# Binder swaps at the surface of an Epibacterium H-type lectin domain

The target, from an H-type lectin domain-containing protein of an unclassified Epibacterium: MRTTRLRNPRTSIVQGDVEVFSEFDSGGTMWTGEGERERRLHLRFDEAFAAPPAIHLTASLMDMDHAAAYRAELVAEEISAEGFDVVFRTWSDSRVARVRAAWMAIGDMPFEDDWDVE

The starting minibinder, 72 residues long: SPPYPLDFSKTIERDGLKMTEIYEGNRQRMEAGPGVSDEDFQAMFDEMNRAYEEAMEELIEQILEEAEEEEQ

The two are predicted to dock like this:
Amino acid sequence: MRTTRLRNPRTSIVQGDVEVFSEFDSGGTMWTGEGERERRLHLRFDEAFAAPPAIHLTASLMDMDHAAAYRAELVAEEISAEGFDVVFRTWSDSRVARVRAAWMAIGDMPFEDDWDVE
Amino acid sequence: SPPYPLDFSKTIERDGLKMTEIYEGNRQRMEAGPGVSDEDFQAMFDEMNRAYEEAMEELIEQILEEAEEEEQ
């Protein structure tokens, strides 16, 4: 997890990349099943924001079966000052072996020097 | 704090196969047709990620500009 703090205002940019799931070897239902399916990963920030940040997501790796159409949704849910959930969804006959997500959180954090300035 | 939206969509077509990605704030969606080779899928996926990275760079530049204005 890499944090870039902006001195003024107290805005920080926190970036990371996580494996949401890997189910090829395990034969999990993202790979072997069908219909609407979901995987959820709770992510905690190393340092809390002052309030819930804005979150942006993209899949950094997506390993899917090419015989079916690719159907994917990646969304941040339960966003708080302390973390958020990375949620991946697929549906119909899509078969998904593995997903990684790159994420960026943008929001205010207390600076170490805040008590001296304020 | 101010909002930092990211809203855009992009479609790539190679050899008649399409990949579409849509970004709406904290949500990203992808659909692509079946029958794409691993190499073609990866090439299109990498191009989509470059587009996302470019959009993020623009957003970061906007944040830096806003921070300078608030110092005044």

The site centred on target strands Ala54–Met62 and Tyr70–Ala76. Binder residues 26–32 paired backbone to backbone with the latter, and the following loop reached target His66. The binder's long helix ran from target Met62 towards target Met104 and Ile106, while its N-terminal loop lay beside target His56.

All structures and changes in binding came from computation, not from measurement. Each design was built on, and compared with, the best so far, called the reference. Swaps were always in the binder, and residues belong to the binder unless assigned to the target.

## 1. p.Phe41Tyr and p.Phe45Leu

The helix swaps p.Phe41Tyr and p.Phe45Leu were predicted to be harmful. Phe45 had covered target residues Ala59–Met62, which the smaller leucine only grazed. Tyr41 made a hydrogen bond to the target Met62 backbone, but bonds to target His56 and Thr58 disappeared elsewhere. The new bond apparently could not offset these losses.

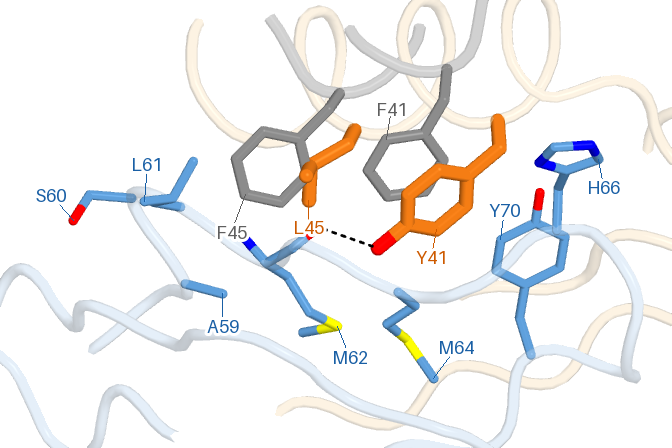
p.Phe45Leu and p.Phe41Tyr, old side chains in gray and new in orange, with target Ala59–Met62 and Tyr70 in blue. Only one of the repeated predictions is pictured each time, with dashes for its possible hydrogen bonds; the text counts only contacts that most of the models share.

## 2. p.Tyr4Leu and p.Phe41Ile

With p.Tyr4Leu and p.Phe41Ile, the design ranked far lower. Tyr4 had rested against target Ile106 and bonded through its backbone to target His56, whereas leucine found no lasting partner. Ile41 kept target Tyr70 but lost target Met62. Removing either aromatic ring could have loosened the fit.

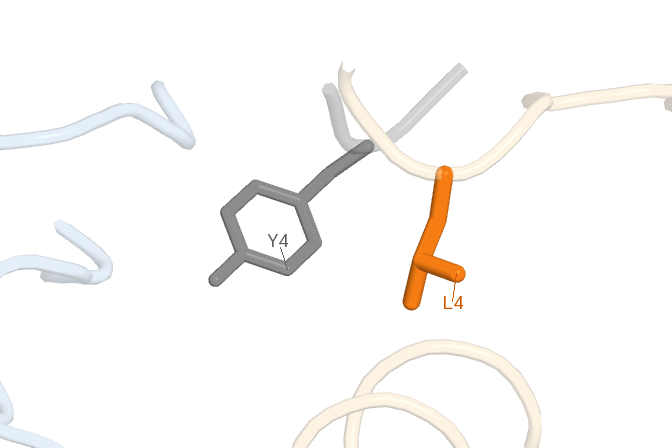
p.Tyr4Leu, with the old binder overlaid on the new pose and no target residue near enough to draw.

## 3. p.Asn26Asp and p.Arg29Ile

Combining p.Asn26Asp with p.Arg29Ile ranked lower than the reference. Asp26 preserved backbone pairing with target Ala76 but lost the side-chain hydrogen bond to that residue's backbone. Aspartate lacks asparagine's amide donor, a plausible cause. Position 29 remained at the fringe of the interface.

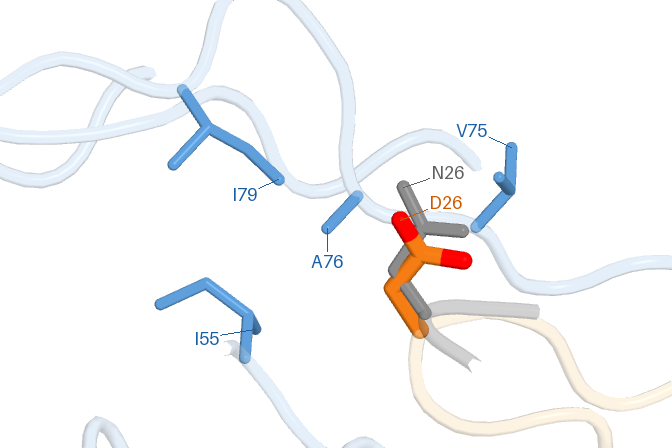
p.Asn26Asp beside target Ile55, Val75, Ala76 and Ile79.

## 4. p.Asn26Val and p.Gly35Tyr

The pair p.Asn26Val and p.Gly35Tyr was predicted to be very damaging. Valine added nonpolar contact with target Ala76 and Ile79 but could not supply the amide's hydrogen bond. Tyr35 lost glycine's backbone bond to target His66, perhaps because this loop needed a geometry that glycine adopts most easily.

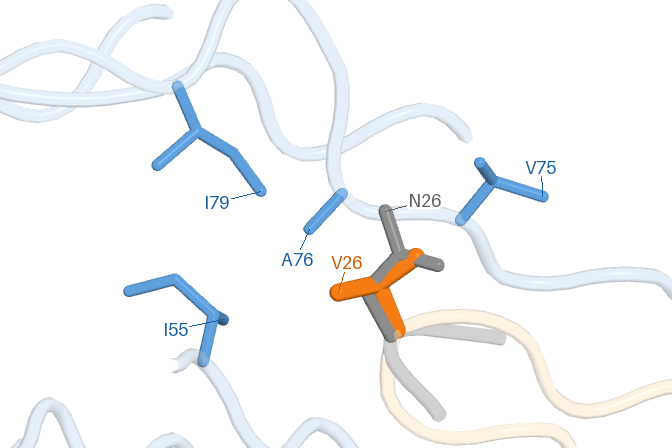
p.Asn26Val among target Ile55, Val75, Ala76 and Ile79.

## 5. p.Phe41Ile, p.Ile63Thr and p.Glu71Asp

A design carrying p.Phe41Ile, p.Ile63Thr and p.Glu71Asp ranked much lower. Each side chain shrank: Ile41 no longer reached target Met62, Thr63 only brushed target Ile106, and Asp71 drew back from target Asn8. Thinner packing along the helix was a likely cause, though no single swap could be blamed.

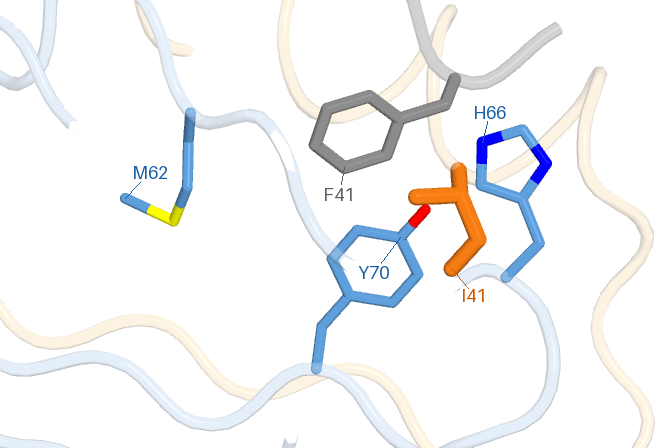
p.Phe41Ile with target Met62, His66 and Tyr70.

## 6. p.Tyr4Phe, p.Gly33Arg and p.Asn49Asp

Together, p.Tyr4Phe, p.Gly33Arg and p.Asn49Asp were predicted to be strongly harmful. Phe4 lay against target Thr11, giving up target His56 and Ile106. Asp49 lost the hydrogen bond to target Thr58, and Arg33 hardly met the target. The altered N-terminal contacts or either new charge may have been responsible.

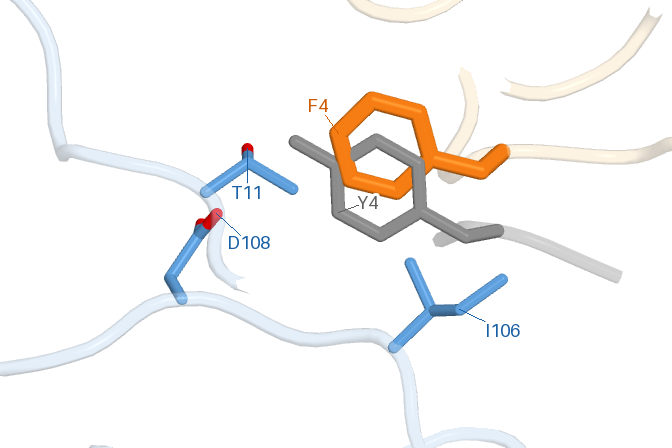
p.Tyr4Phe near target Thr11, Ile106 and Asp108, with the old binder overlaid on the new pose.

## 7. p.Gln28Arg, p.Met30Tyr and p.Gly33Ala

The swaps p.Gln28Arg, p.Met30Tyr and p.Gly33Ala gave a design that ranked lower. Strand pairing survived, with Arg28 adding a hydrogen bond to target Thr58 and Tyr30 one to the target Ala59 backbone. However, Tyr23 switched its bond from target Thr58 to target His56, which Gly25 released. The bulkier side chains may have displaced existing interactions.

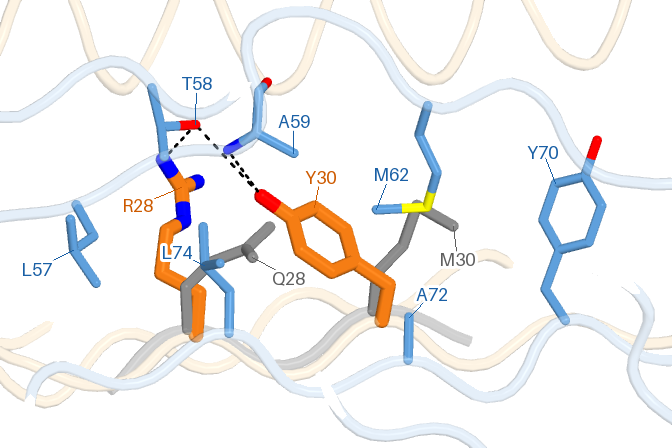
p.Gln28Arg and p.Met30Tyr with target Leu57–Ala59, Met62, Ala72 and Leu74.

## 8. p.Gly33Pro and p.Asp38Gly

The pair p.Gly33Pro and p.Asp38Gly was predicted to be helpful, and both swaps entered the reference. The contacts did not explain the gain. Gly38 gave up aspartate's hydrogen bond to target His66, Asn49 lost its bond to target Thr58, and Pro33 only skimmed target Ala69 and Tyr70. Proline restricts the backbone and might have held the loop in a suitable shape.

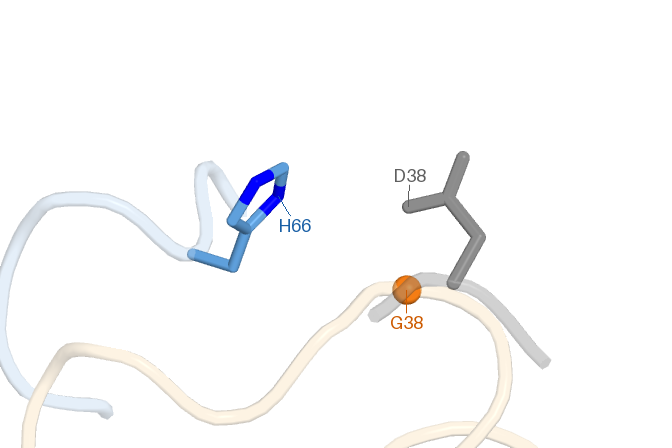
p.Asp38Gly beside target His66.

## 9. p.Arg27Trp and p.Ala32Ile

With p.Arg27Trp and p.Ala32Ile, the design ranked far below the new reference. Tryptophan still lay across target Glu73 and Val75, but a neutral hydrogen bond replaced arginine's salt bridge to the glutamate. Ile32 kept alanine's contacts with target Tyr70, while Tyr23 left target Thr58. Lost charge pairing or added bulk could have caused the drop.

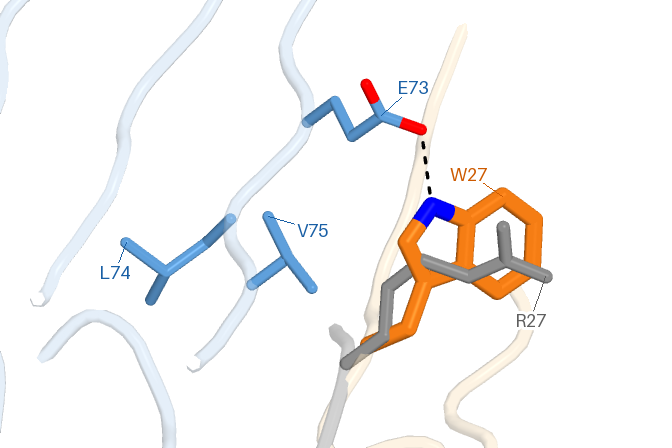
p.Arg27Trp against target Glu73, Leu74 and Val75.

## 10. p.Gly35Lys and p.Ile60Val

Introducing p.Gly35Lys and p.Ile60Val was predicted to be severely damaging. Val60 still touched target Ile13 and Met104, but Lys35 lost the backbone bond to target His66. The resemblance to design 4 suggested a need for glycine at position 35, although neither design changed it alone.

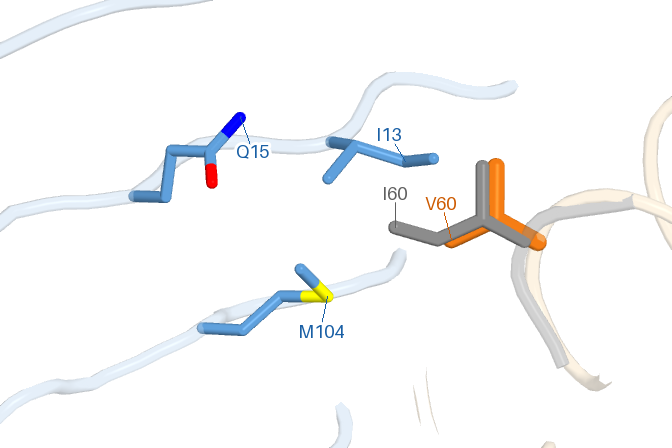
p.Ile60Val with target Ile13, Gln15 and Met104.

## 11. p.Tyr4Met, p.Gln28Tyr and p.Phe45Val

The combination of p.Tyr4Met, p.Gln28Tyr and p.Phe45Val ranked lower. Met4 lost tyrosine's contacts with target Ala54 and Ile106 and the bond to target His56. Val45 largely vacated target Ala59–Met62. Tyr28 reached part of that patch, but seemingly could not make up for the rings removed.

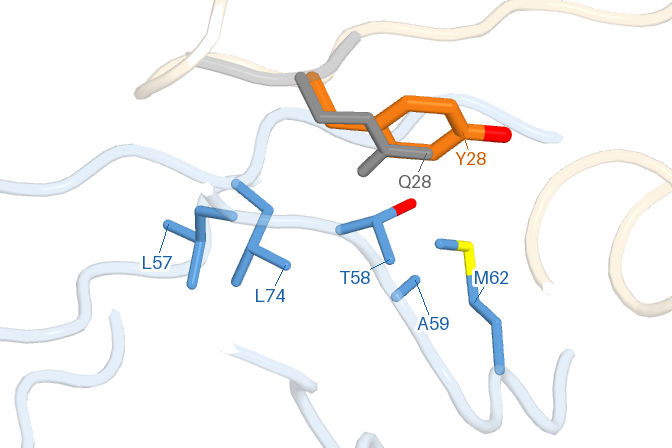
p.Gln28Tyr near target Leu57–Ala59, Met62 and Leu74.

## 12. p.Pro3Trp, p.Asn26Glu and p.Pro34Asp

The loop swaps p.Pro3Trp, p.Asn26Glu and p.Pro34Asp were predicted to be harmful. Trp3 gained contact with target Ile106, but Glu26, like aspartate and valine, could not donate a side-chain hydrogen bond to target Ala76. Asp34 lost target Ala69, and neighbouring Gly35 lost its bond to target His66. Either disturbed loop may have mattered.

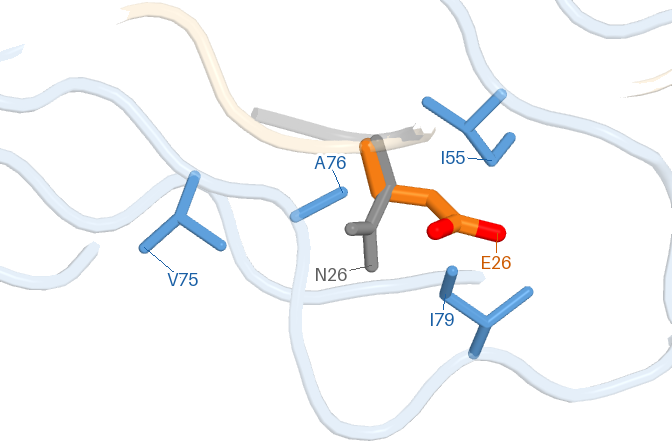
p.Asn26Glu alongside target Ile55, Val75, Ala76 and Ile79.

## 13. p.Leu17Lys, p.Gln28Met and p.Met56Ile

A design with p.Leu17Lys, p.Gln28Met and p.Met56Ile ranked higher and became the reference. Its contacts offered no clear reason: position 17 stayed off the target, Met28 kept the backbone pairing with target Leu74, and Ile56 stayed against target Met104. Subtler packing or an effect on the binder's own fold was possible.

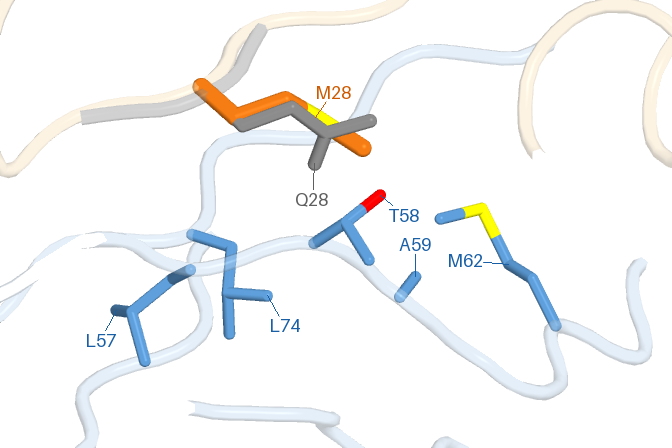
p.Gln28Met with target Leu57–Ala59, Met62 and Leu74.

## 14. p.Tyr4Trp, p.Glu31Lys and p.Phe41Glu

Adding p.Tyr4Trp, p.Glu31Lys and p.Phe41Glu was predicted to be damaging. Trp4 retained target His56 and Ile106 but lost target Ala54, and Lys31 stayed peripheral. Glu41 gained a hydrogen bond to target Tyr70, yet placing a carboxylate where a nonpolar ring had been may have carried a desolvation cost.

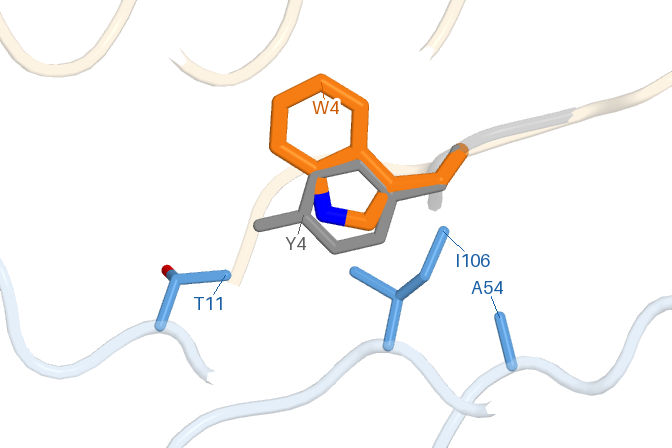
p.Tyr4Trp near target Thr11, Ala54 and Ile106.

## 15. p.Glu31Leu and p.Ala67Leu

The swaps p.Glu31Leu and p.Ala67Leu were predicted to be harmless but no better, so the reference stood. Leu31 settled against target Arg71 and Trp91, and Leu67 reached target Thr11. Both positions had previously made little or no contact, suggesting that extra packing at the rim was worth little.

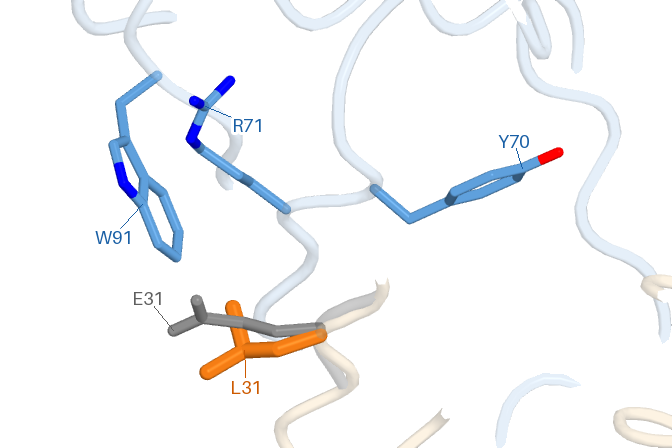
p.Glu31Leu beside target Tyr70, Arg71 and Trp91.

## 16. p.Met30Leu, p.Ile60Leu and p.Leu64Glu

With p.Met30Leu, p.Ile60Leu and p.Leu64Glu, the design ranked about level and was not carried forward. Leu30 kept target Met62 but lost target Tyr70, while Leu60 kept target Ile13 but lost target Met104. Glu64 formed a new salt bridge with target Arg7. These changes may have cancelled, or each may have mattered little.

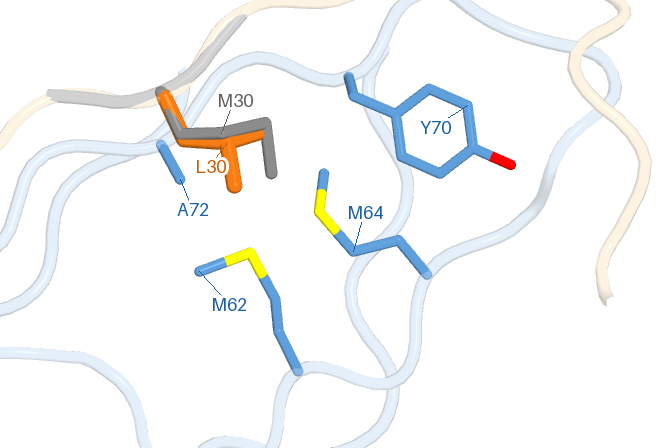
p.Met30Leu with target Met62, Met64, Tyr70 and Ala72.

## 17. p.Met30Leu and p.Ala67Leu

Pairing p.Met30Leu with p.Ala67Leu was predicted to be tolerated, leaving the reference unchanged. Leu30 again lost target Tyr70 while preserving the backbone bond to target Ala72, and Leu67 met target Leu6 and Thr11. Alongside designs 15 and 16, this suggested that both swaps were close to neutral.

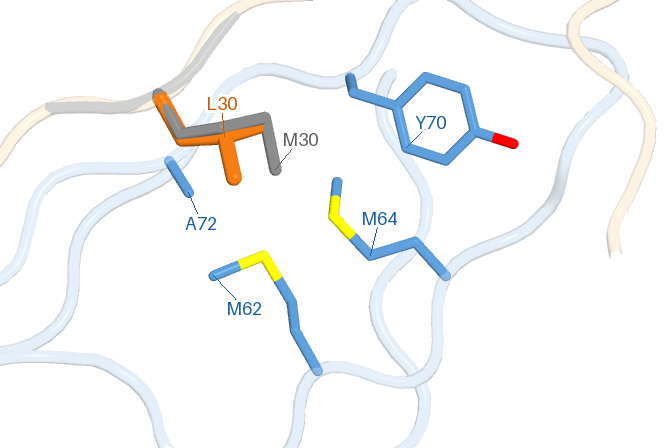
p.Met30Leu among target Met62, Met64, Tyr70 and Ala72.

## 18. p.Met28Ile, p.Met30Leu and p.Pro34Ile

The set p.Met28Ile, p.Met30Leu and p.Pro34Ile ranked far lower. Ile28 gained target Thr58, but Leu30 now kept only its backbone pairing. Ile34 lay against target Ala67 and Ala68, where proline had met target Ala68 and Ala69. Gly25 and the Asn26 side chain also lost their hydrogen bonds to the target. Since Leu30 had been tolerated before, the isoleucines, or their combination with it, were the likelier cause.

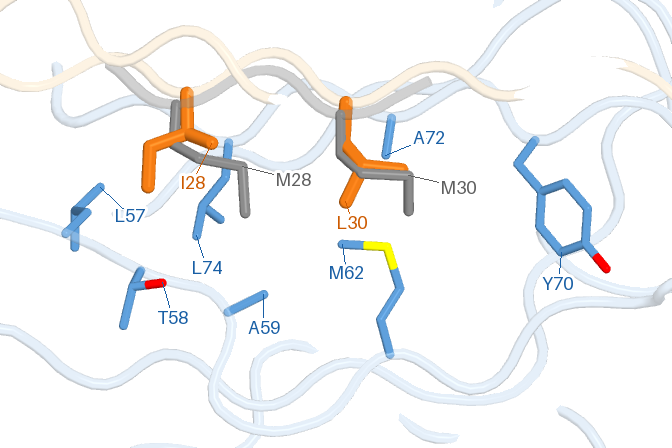
p.Met28Ile and p.Met30Leu with target Thr58, Met62, Tyr70, Ala72 and Leu74.

## The resulting binder

Design 13 was the best overall. It carried p.Leu17Lys, p.Gln28Met, p.Gly33Pro, p.Asp38Gly and p.Met56Ile, ranked higher than the start, and had a confidently predicted interface.

Its sequence: SPPYPLDFSKTIERDGKKMTEIYEGNRMRMEAPPGVSGEDFQAMFDEMNRAYEEAIEELIEQILEEAEEEEQ

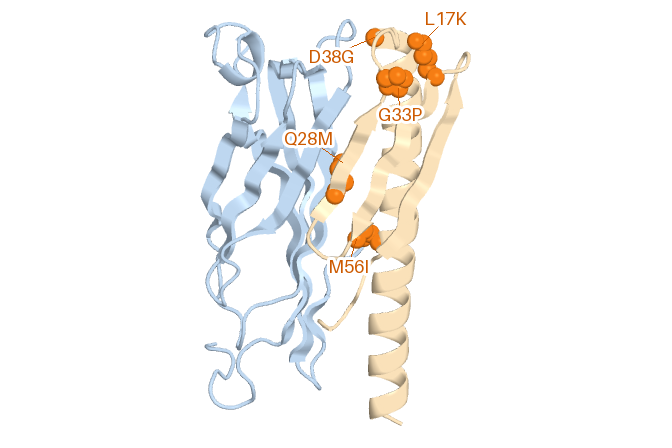
The whole final complex, with the target in pale blue, the binder in pale orange and side chains that differ from the start as orange spheres.

## What the predictions favored

Because swaps always came in groups, preferences at single positions were inferences. The predictions favored a binder strand paired with target Tyr70–Ala76, with an amide donor at Asn26 for the target Ala76 backbone and a positive Arg27 opposite target Glu73. Flexible, unbranched methionine or glutamine suited position 28, and methionine or leucine suited position 30. A small Ala32 followed by Pro33, Pro34 and Gly35 gave the best-ranked approach to target His66.

Around that strand, they favored aromatic residues: Tyr4 by target His56 and Ile106, Phe41 against target Tyr70, and Phe45 over target Ala59–Met62. Nonpolar residues at 56, 59, 60 and 63 covered target Ile13, Met104 and Ile106. Tyr23, Gly25 and Tyr52 engaged target His56–Thr58 but were never varied.

The changes to avoid were those found in lower-ranked designs: replacing the aromatics at 4, 41 or 45, removing the Asn26 amide or Arg27 charge, putting arginine, tyrosine or isoleucine at 28, and altering Pro34 or Gly35. Extra contacts at the rim brought no predicted advantage.